# Tuning an antibody against a Streptomyces protein

The target was a subtilisin inhibitor domain-containing protein from Streptomyces.

Target sequence: MRFGSPHVGSGMNEKLETSGNKPYRLDLVCDSTDVRKVTVSLTREASKKEVDVTCAGTARKPPVRINFPAGPPVTMTVAPASGAPLGLVVWELKTLDPTNVQGCADEIVGC

Starting antibody variable domains: VH: QITLKESGPTLVKPTQTLTLTCTFSGFSLTEPHIGVSWIRQPPGKALEWLALILVKDIKINNPSLKSRLTVTKDTSKNQVVLTMTNMDPVDTATYYCARVYGFSLIDYWGQGTLVTVSS VL: DIQMTQSPSSLSTSVGDRVTITCRASQGIDDDLAWYQQKPGKAPKLLIYEITKLRSGVASRFSGSGSGTDFTFTISSLQPEDVATYFCQQYYEYLQTFGQGTKLEIK

Computed backbone of the complex, before any changes:
């Protein structure tokens, strides 16, 4: 699975298959005028990282980007939002050439 | 087959508003990670990105032109519309619409339309 | 924003020669780099994305390489139909920026 666009109100629970021998980059964007941000939780085994994604209605910014090594699956979650707010969390997962990765102090898994 | 075509006026006077329509086929803006971007190329100069519209309501404008640009879409007609206010001779350029895959990769371009801004 | 600096601005060489064009980003852009070919009076055509990946249907004489901020586009053996302007583009940010282009001509 390479990309998705779950609804902000419904939340998300996605298992990212991250095996192989190349690092990954996860790109996250929020498209909503109902909420200012969405908190995305990434879990790999015992490690957890939370990332806030500002929604497009407030500012034009690059996607939130998270680089991490290949390894056990990463579970990406967004809690359902009360009040059924409208909007999408849009994400894309790709591999990177190891020589292009900026830093690898990923809190899900270190280098 | 994926195609895009720009249409609109080719001559605009300074201070007027430019409206360009991108009509496309072979894809839909209801597909996730598919978008349309507007790019321009002044004669003899580098390409300049203007705006992006992605699935549903993600709309992003070049900040140097932000207050001048509006991008809208009509998904049922496979159209995207660029509106650019307060045109100036420095805005003379060939204007392209293009398909975006993912968040930002441009993979198909329209043929372009030259817009000349002069009195 | 991310500036893309391309060199040379023009190049004249012979059929069969190796062509090398360079592009430098003002900051790291992971692998979000593309190369385009633009023939006179025509729209740009995507040749290479993710630094090294050839688009389907692109001739194998075209290649890309590089990392960090320094990138190279190569034509291994110039053909007459390769006369065009070539430019790089970063797509790391939504605010996409392009190299100024390299005009390639045959002697």
């Amino acid at each position: 699975m390479r990309f998705g666009s779950p609804h902000v109100g419904s939340g998300m629970n996605e298992k990212l298959e991250t095996s192989g021998n190349k690092p990954y980059r996860l790109d996250l964007v929020c498209d909503s005028t109902d909420v200012r941000k969405v908190t995305v939780s990434l879990t790999r085994e015992a490690s957890k990282k939370e990332v806030d994604v500002t929604c497009a209605g407030t500012a034009r910014k690059p996607p939130v980007r998270i680089n991490f090594p290949a390894g056990p699956p990463v579970t990406m979650t967004v809690a359902p939002a009360s009040g059924a707010p409208l909007g999408l969390v849009v994400w894309e997962l790709k591999t990177l050439d190891p020589t292009n990765v900026q830093g690898c102090a990923d809190e899900i898994v270190g280098c | 087959q994926i195609t895009l075509k720009e249409s609109g006026p080719t001559l605009v006077k300074p201070t007027q508003t430019l409206t360009l329509t991108c009509t496309f086929s072979g894809f839909s803006l209801t597909e996730p990670h598919i978008g349309v971007s507007w790019i321009r190329q002044p004669p003899g100069k580098a390409l300049e990105w203007l705006a992006l519209i992605l699935v549903k309501d993600i709309k992003i404008n070049n900040p140097s032109l932000k207050s001048r640009l509006t991008v809208t879409k009509d998904t049922s007609k496979n159209q995207v519309v660029l509106t650019m206010t307060n045109m100036d001779p420095v805005d003379t350029a060939t204007y392209y619409c293009a398909r975006v895959y993912g968040f930002s990769l441009i993979d198909y371009w329209g043929q372009g339309t030259l817009v000349t801004v002069s009195s | 924003d991310i500036q893309m600096t391309q060199s040379p601005s023009s190049l004249s060489t012979s059929v069969g020669d190796r062509v090398t064009i360079t592009c430098r980003a003002s900051q790291g852009i992971d692998d979000d780099l593309a190369w385009y070919q633009q023939k006179p009076g025509k729209a740009p055509k995507l040749l290479i994305y993710e630094i090294t990946k050839l688009r389907s249907g692109v001739a194998s004489r075209f290649s890309g390489s590089g990392s960090g901020t320094d990138f190279t586009f190569t034509i291994s053996s110039l053909q007459p139909e390769d006369v065009a302007t070539y430019f790089c583009q970063q797509y790391y940010e939504y605010l996409q920026t392009f190299g100024q282009g390299t005009k390639l001509e045959i002697k």

All structures and binding changes here were predicted by a computational model, not measured.

## The heavy chain around Phe3 and Val90

The first mutant was H:His33Ile + H:Phe103Leu (H: and L: mark the heavy and light chains, each numbered sequentially; target residues have no prefix). H:His33 had rested on Phe3, and H:Phe103 had covered Asp27, Val29, Pro63, Val90 and Glu92. For this variant, the interface was predicted to bind better, and it became the parent sequence, the base for further substitutions. H:Ile33 added contact with Glu92, while H:Leu103 traded packing against that residue for a backbone hydrogen bond. Either substitution could have been responsible.

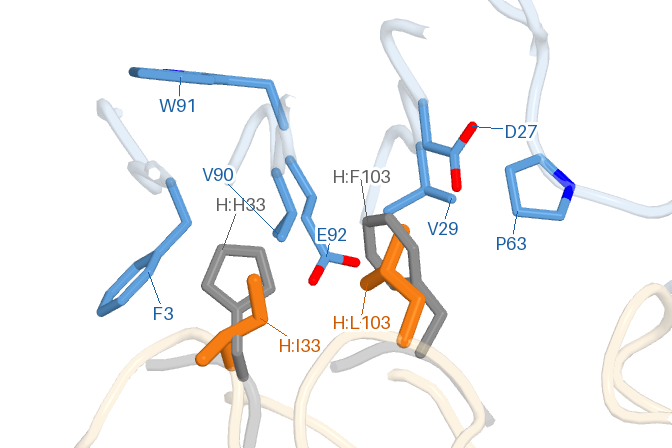
H:His33Ile + H:Phe103Leu, with old side chains gray, new ones orange and target residues, including Phe3, Val90 and Glu92, blue. Dashes in these pictures mark polar contacts in a single prediction; the text counts only contacts that most of the models share.

H:Lys56Thr replaced a lysine that grazed Asp31 and Leu88. Built from the new parent, it was modelled as the weaker binder. Threonine settled against Leu88 and Val90, so the contacts did not explain the loss.

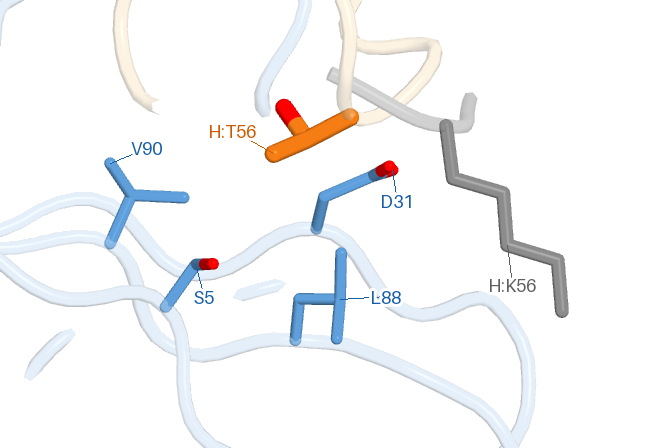
H:Lys56Thr beside Ser5, Asp31, Leu88 and Val90.

## The light chain at Arg25

L:Asp30Glu lengthened a side chain that formed a salt bridge with Arg25 and touched Leu96. Computationally, this mutant bound more favorably than the parent, and it was kept. Glutamate preserved those contacts and reached Gln102, hydrogen bonding to its backbone. The extra methylene probably gave the same charge a more useful reach.

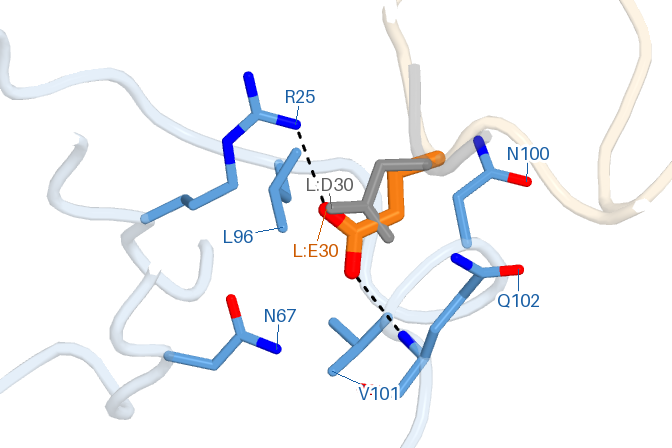
L:Asp30Glu with Arg25, Leu96 and Gln102.

## Around Pro63 and Arg65

In H:Leu103Val + L:Tyr94Leu, both original residues had touched Pro63, and H:Leu103 had also met Val29 and Glu92. The complex was predicted to bind less tightly than the parent. L:Leu94 still reached Pro63, but H:Val103 only brushed Glu92, without the backbone hydrogen bond. Valine may have been too short, though it was not tested alone.

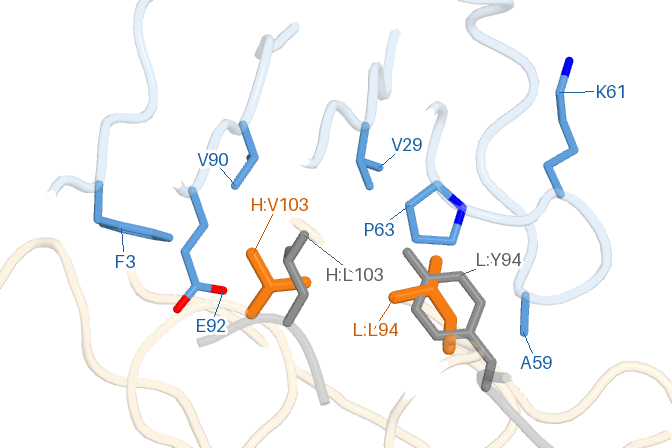
H:Leu103Val + L:Tyr94Leu near Val29, Pro63 and Glu92.

H:Ile33Leu + L:Tyr92Asn changed an isoleucine on Phe3 and a tyrosine that lay against Arg65 and hydrogen bonded to Gln102. The modelled interface bound worse. H:Leu33 added Val90 and Glu92, while L:Asn92 retained only the backbone hydrogen bond to Arg65. Losing the tyrosine's ring and hydroxyl plausibly outweighed the new packing.

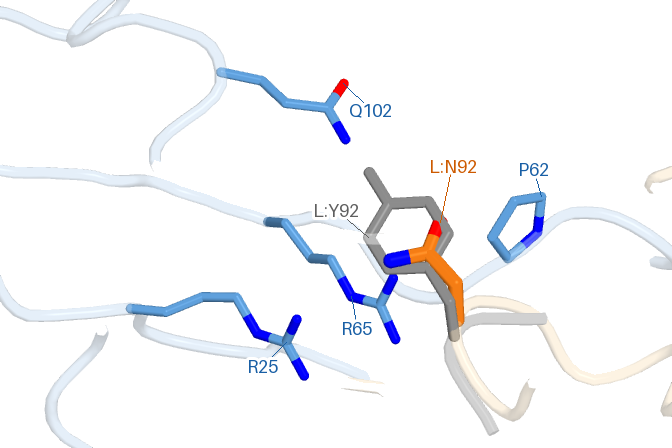
L:Tyr92Asn among Arg25, Pro62, Arg65 and Gln102.

H:Ile58Lys + H:Leu103Arg put positive charges where isoleucine had touched Asp31 and leucine had met Val29, Pro63 and Glu92. This was predicted to be a far weaker binder than the parent. No reliable bound structure emerged, so there were no contacts to interpret. Despite the nearby acids, long charged side chains may have suited this partly hydrophobic surface poorly.

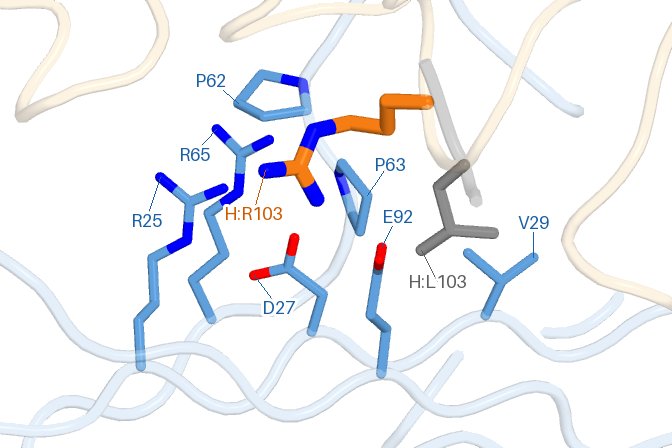
H:Leu103Arg laid onto the parent's pose, near Asp27, Val29, Pro63 and Glu92.

H:Val55Phe + L:Tyr92Asp enlarged a valine on Val90 and replaced the tyrosine at Arg65 and Gln102. In the calculation, it bound far less favorably than the parent. Yet H:Phe55 added Ser5 and Leu88, and L:Asp92 formed salt bridges with Arg25 and Arg65. These gains may not have repaid the missing tyrosine or the disturbance to H:Leu103, which lost Pro63 and its hydrogen bond to Glu92.

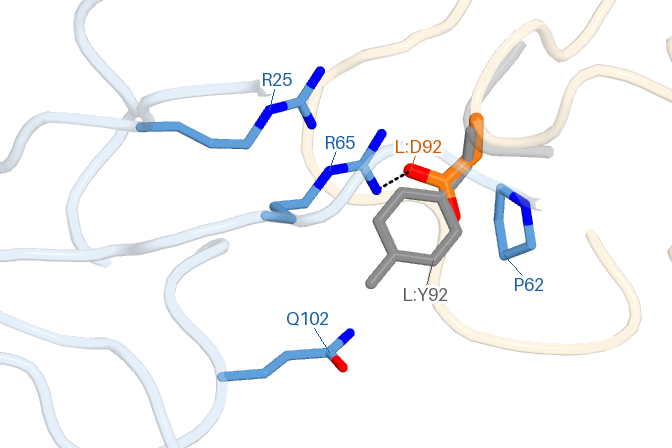
L:Tyr92Asp with Arg25, Arg65 and Gln102.

## The loops facing Phe3, Arg60 and Gln102

H:Ile33Asp + L:Leu95Pro altered the isoleucine on Phe3 and a leucine with no consistent target contact. The complex was predicted to bind more tightly, and both substitutions were carried forward. H:Asp33 stayed on Phe3, L:Pro95 skimmed Arg60, and H:Leu103 gained packing against Phe3 and Glu92. The benefit may have been indirect, perhaps through proline stiffening its loop, but neither change was isolated.

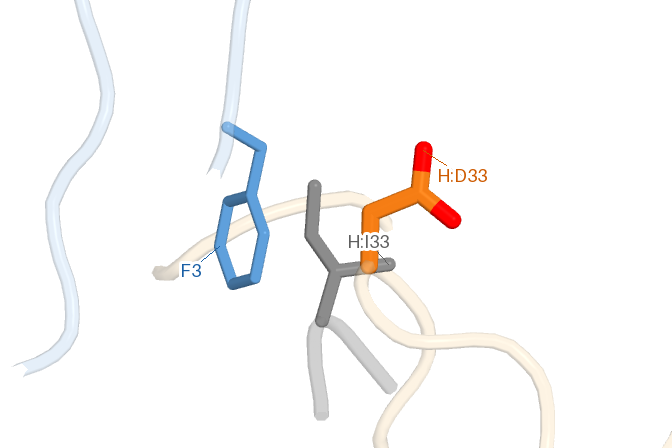
H:Ile33Asp next to Phe3.

L:Gly28Thr + L:Tyr94Glu replaced residues whose backbones hydrogen bonded to Gln102 and Arg60, respectively; the tyrosine also touched Pro63. The computed interface bound about the same, and the parent stayed. L:Thr28 hydrogen bonded to Gln102, while L:Glu94 formed a salt bridge with Arg60 but left Pro63. Gains and losses probably cancelled.

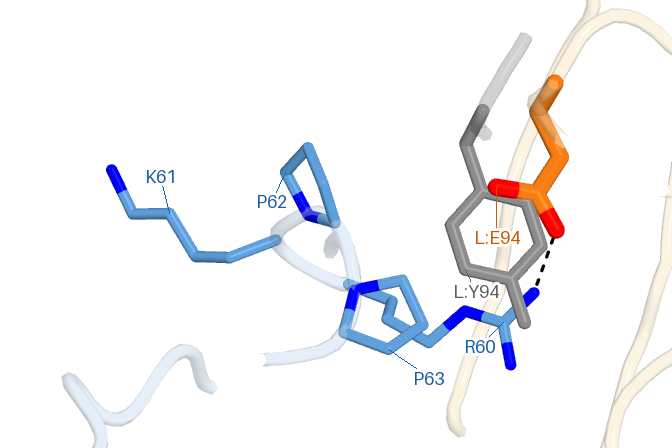
L:Tyr94Glu alongside Arg60, Lys61, Pro62 and Pro63.

L:Glu30Lys + L:Tyr94Trp reversed the charge paired with Arg25 and enlarged the ring on Pro63. Against the parent, it was the weaker predicted binder. L:Trp94 kept Pro63 and added Val29, but L:Lys30 lost the salt bridge and hardly reached Gln102. Neighboring L:Asp31 also lost its hydrogen bonds to Asp97 and Asn100. Repulsion between the lysine and Arg25 was a likely contributor.

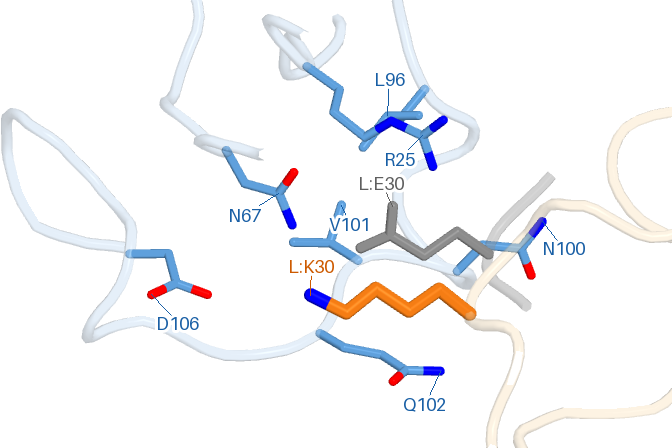
L:Glu30Lys near Arg25, Leu96, Asn100 and Gln102.

## The heavy chain near Asp31 and Met1

H:Ile58Leu moved the branch point of a side chain touching Asp31, Leu88 and Val90. Computationally, the mutant bound more favorably, and it became the parent sequence. Leucine kept Asp31 and Val90 but gave up Leu88. The contacts offered no clear explanation, although its shape may have fitted with less strain.

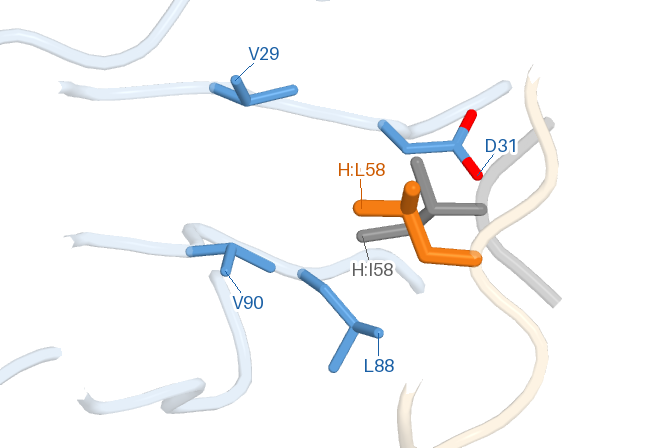
H:Ile58Leu among Val29, Asp31, Leu88 and Val90.

H:Tyr101Trp enlarged a residue in glancing contact with Met1 and Glu92. The complex was expected to bind about as tightly as the parent, which was retained. Tryptophan leaned on Met1, but packing against a possibly mobile chain end seemed to be worth little.

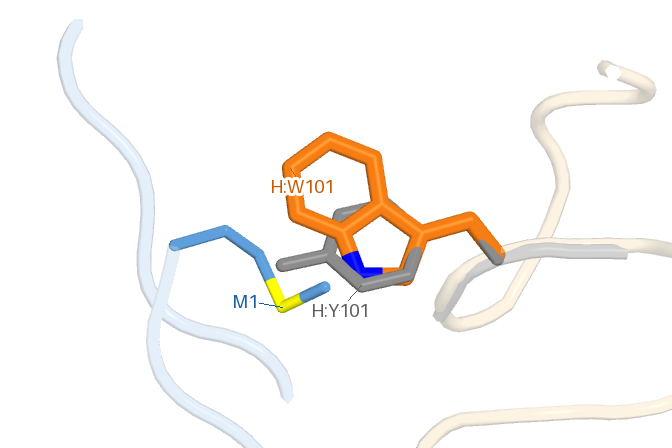
H:Tyr101Trp beside Met1.

H:Lys59Asp + L:Glu30Tyr changed a lysine that grazed Asp31 and the glutamate that engaged Arg25, Leu96 and Gln102. The interface was predicted to bind far worse. H:Asp59 put a negative charge near the target's Asp31, and L:Tyr30 made only faint contact with Arg25, Asn67 and Asn100. The new repulsion and the lost salt bridge could both have contributed.

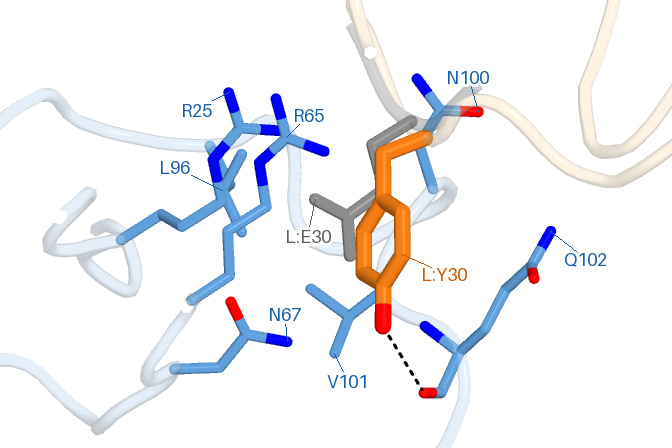
L:Glu30Tyr with Arg25, Asn67, Asn100 and Gln102.

H:Pro32Trp + H:Tyr101Glu replaced a proline that brushed Phe3 and the tyrosine near Met1 and Glu92. It was modelled as a much weaker binder than the parent. Neither new residue held a steady target contact, but losing such light contacts hardly explained the drop. The proline may have shaped its loop, or the glutamate may have been unwelcome near Glu92.

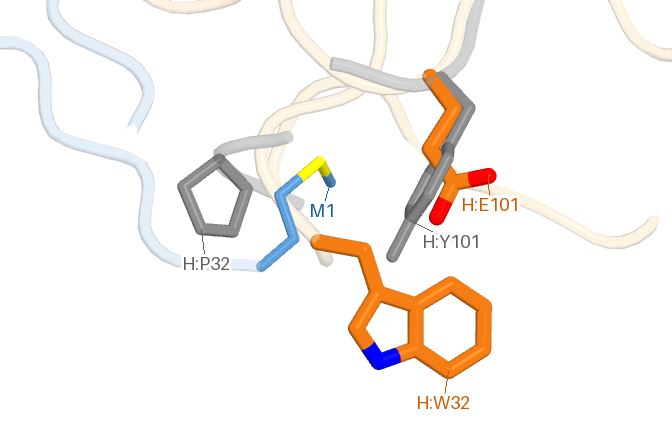
H:Pro32Trp + H:Tyr101Glu with Met1, the parent laid onto the mutant's pose.

H:Tyr101Ile removed the aromatic ring that skimmed Met1 and Glu92. In the model, it bound comparably to the parent and was not kept. Isoleucine only grazed Glu92, suggesting that the ring had contributed little.

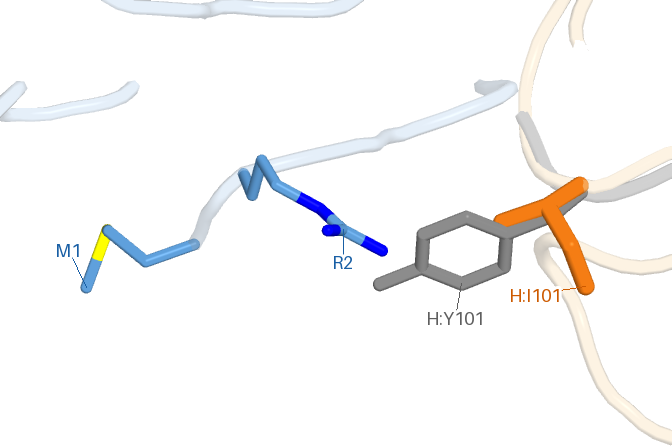
H:Tyr101Ile near Met1 and Arg2.

H:Tyr101Leu replaced the same lightly engaged tyrosine. The predicted complex bound about as tightly as the parent, which again stayed. Leucine brushed Met1 and Glu92, consistent with a peripheral position that tolerated different hydrophobic shapes.

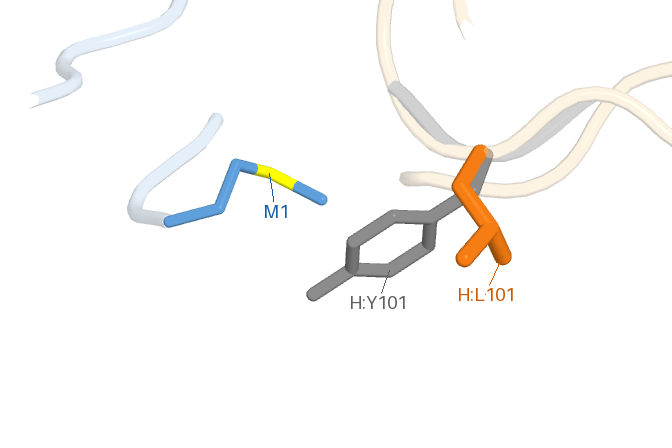
H:Tyr101Leu next to Met1.

## The whole interface

The best design carried H:His33Asp + H:Ile58Leu + H:Phe103Leu + L:Asp30Glu + L:Leu95Pro. It was predicted to bind far better than the start, with a confidently modelled interface.

Its sequence: VH: QITLKESGPTLVKPTQTLTLTCTFSGFSLTEPDIGVSWIRQPPGKALEWLALILVKDLKINNPSLKSRLTVTKDTSKNQVVLTMTNMDPVDTATYYCARVYGLSLIDYWGQGTLVTVSS VL: DIQMTQSPSSLSTSVGDRVTITCRASQGIEDDLAWYQQKPGKAPKLLIYEITKLRSGVASRFSGSGSGTDFTFTISSLQPEDVATYFCQQYYEYPQTFGQGTKLEIK

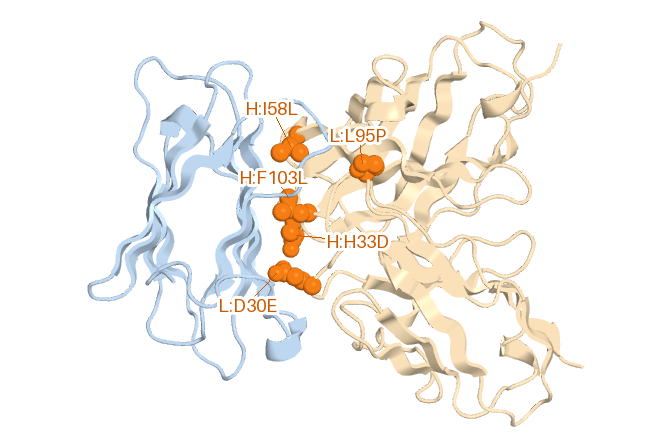
The final complex, with the target pale blue, the binder pale orange and side chains that differ from the start as orange spheres.

On the light chain, the predictions favored acids facing the target's basic residues. Glutamate at L:30 paired with Arg25 while reaching Gln102, and L:Asp32, never varied, formed salt bridges with Arg25, Arg65 and Lys94. Tyrosine appeared preferable at L:92, against Arg65, and no mutant replacing L:Tyr94 on Pro63 improved predicted binding.

On the heavy chain, the predictions favored medium-sized hydrophobic side chains over Val29 and Val90: leucine at H:58 and, judging only from paired substitutions, at H:103. Aspartate at H:33 and proline at L:95 were favored together, while H:101 accepted several hydrophobic residues.

The predictions argued against threonine at H:56. Less certainly, because these changes came in pairs, they also argued against removing the acid at L:30, the ring at L:92 or the proline at H:32, shortening H:103, placing positive charges at H:58 and H:103, or adding acids at H:59 or H:101.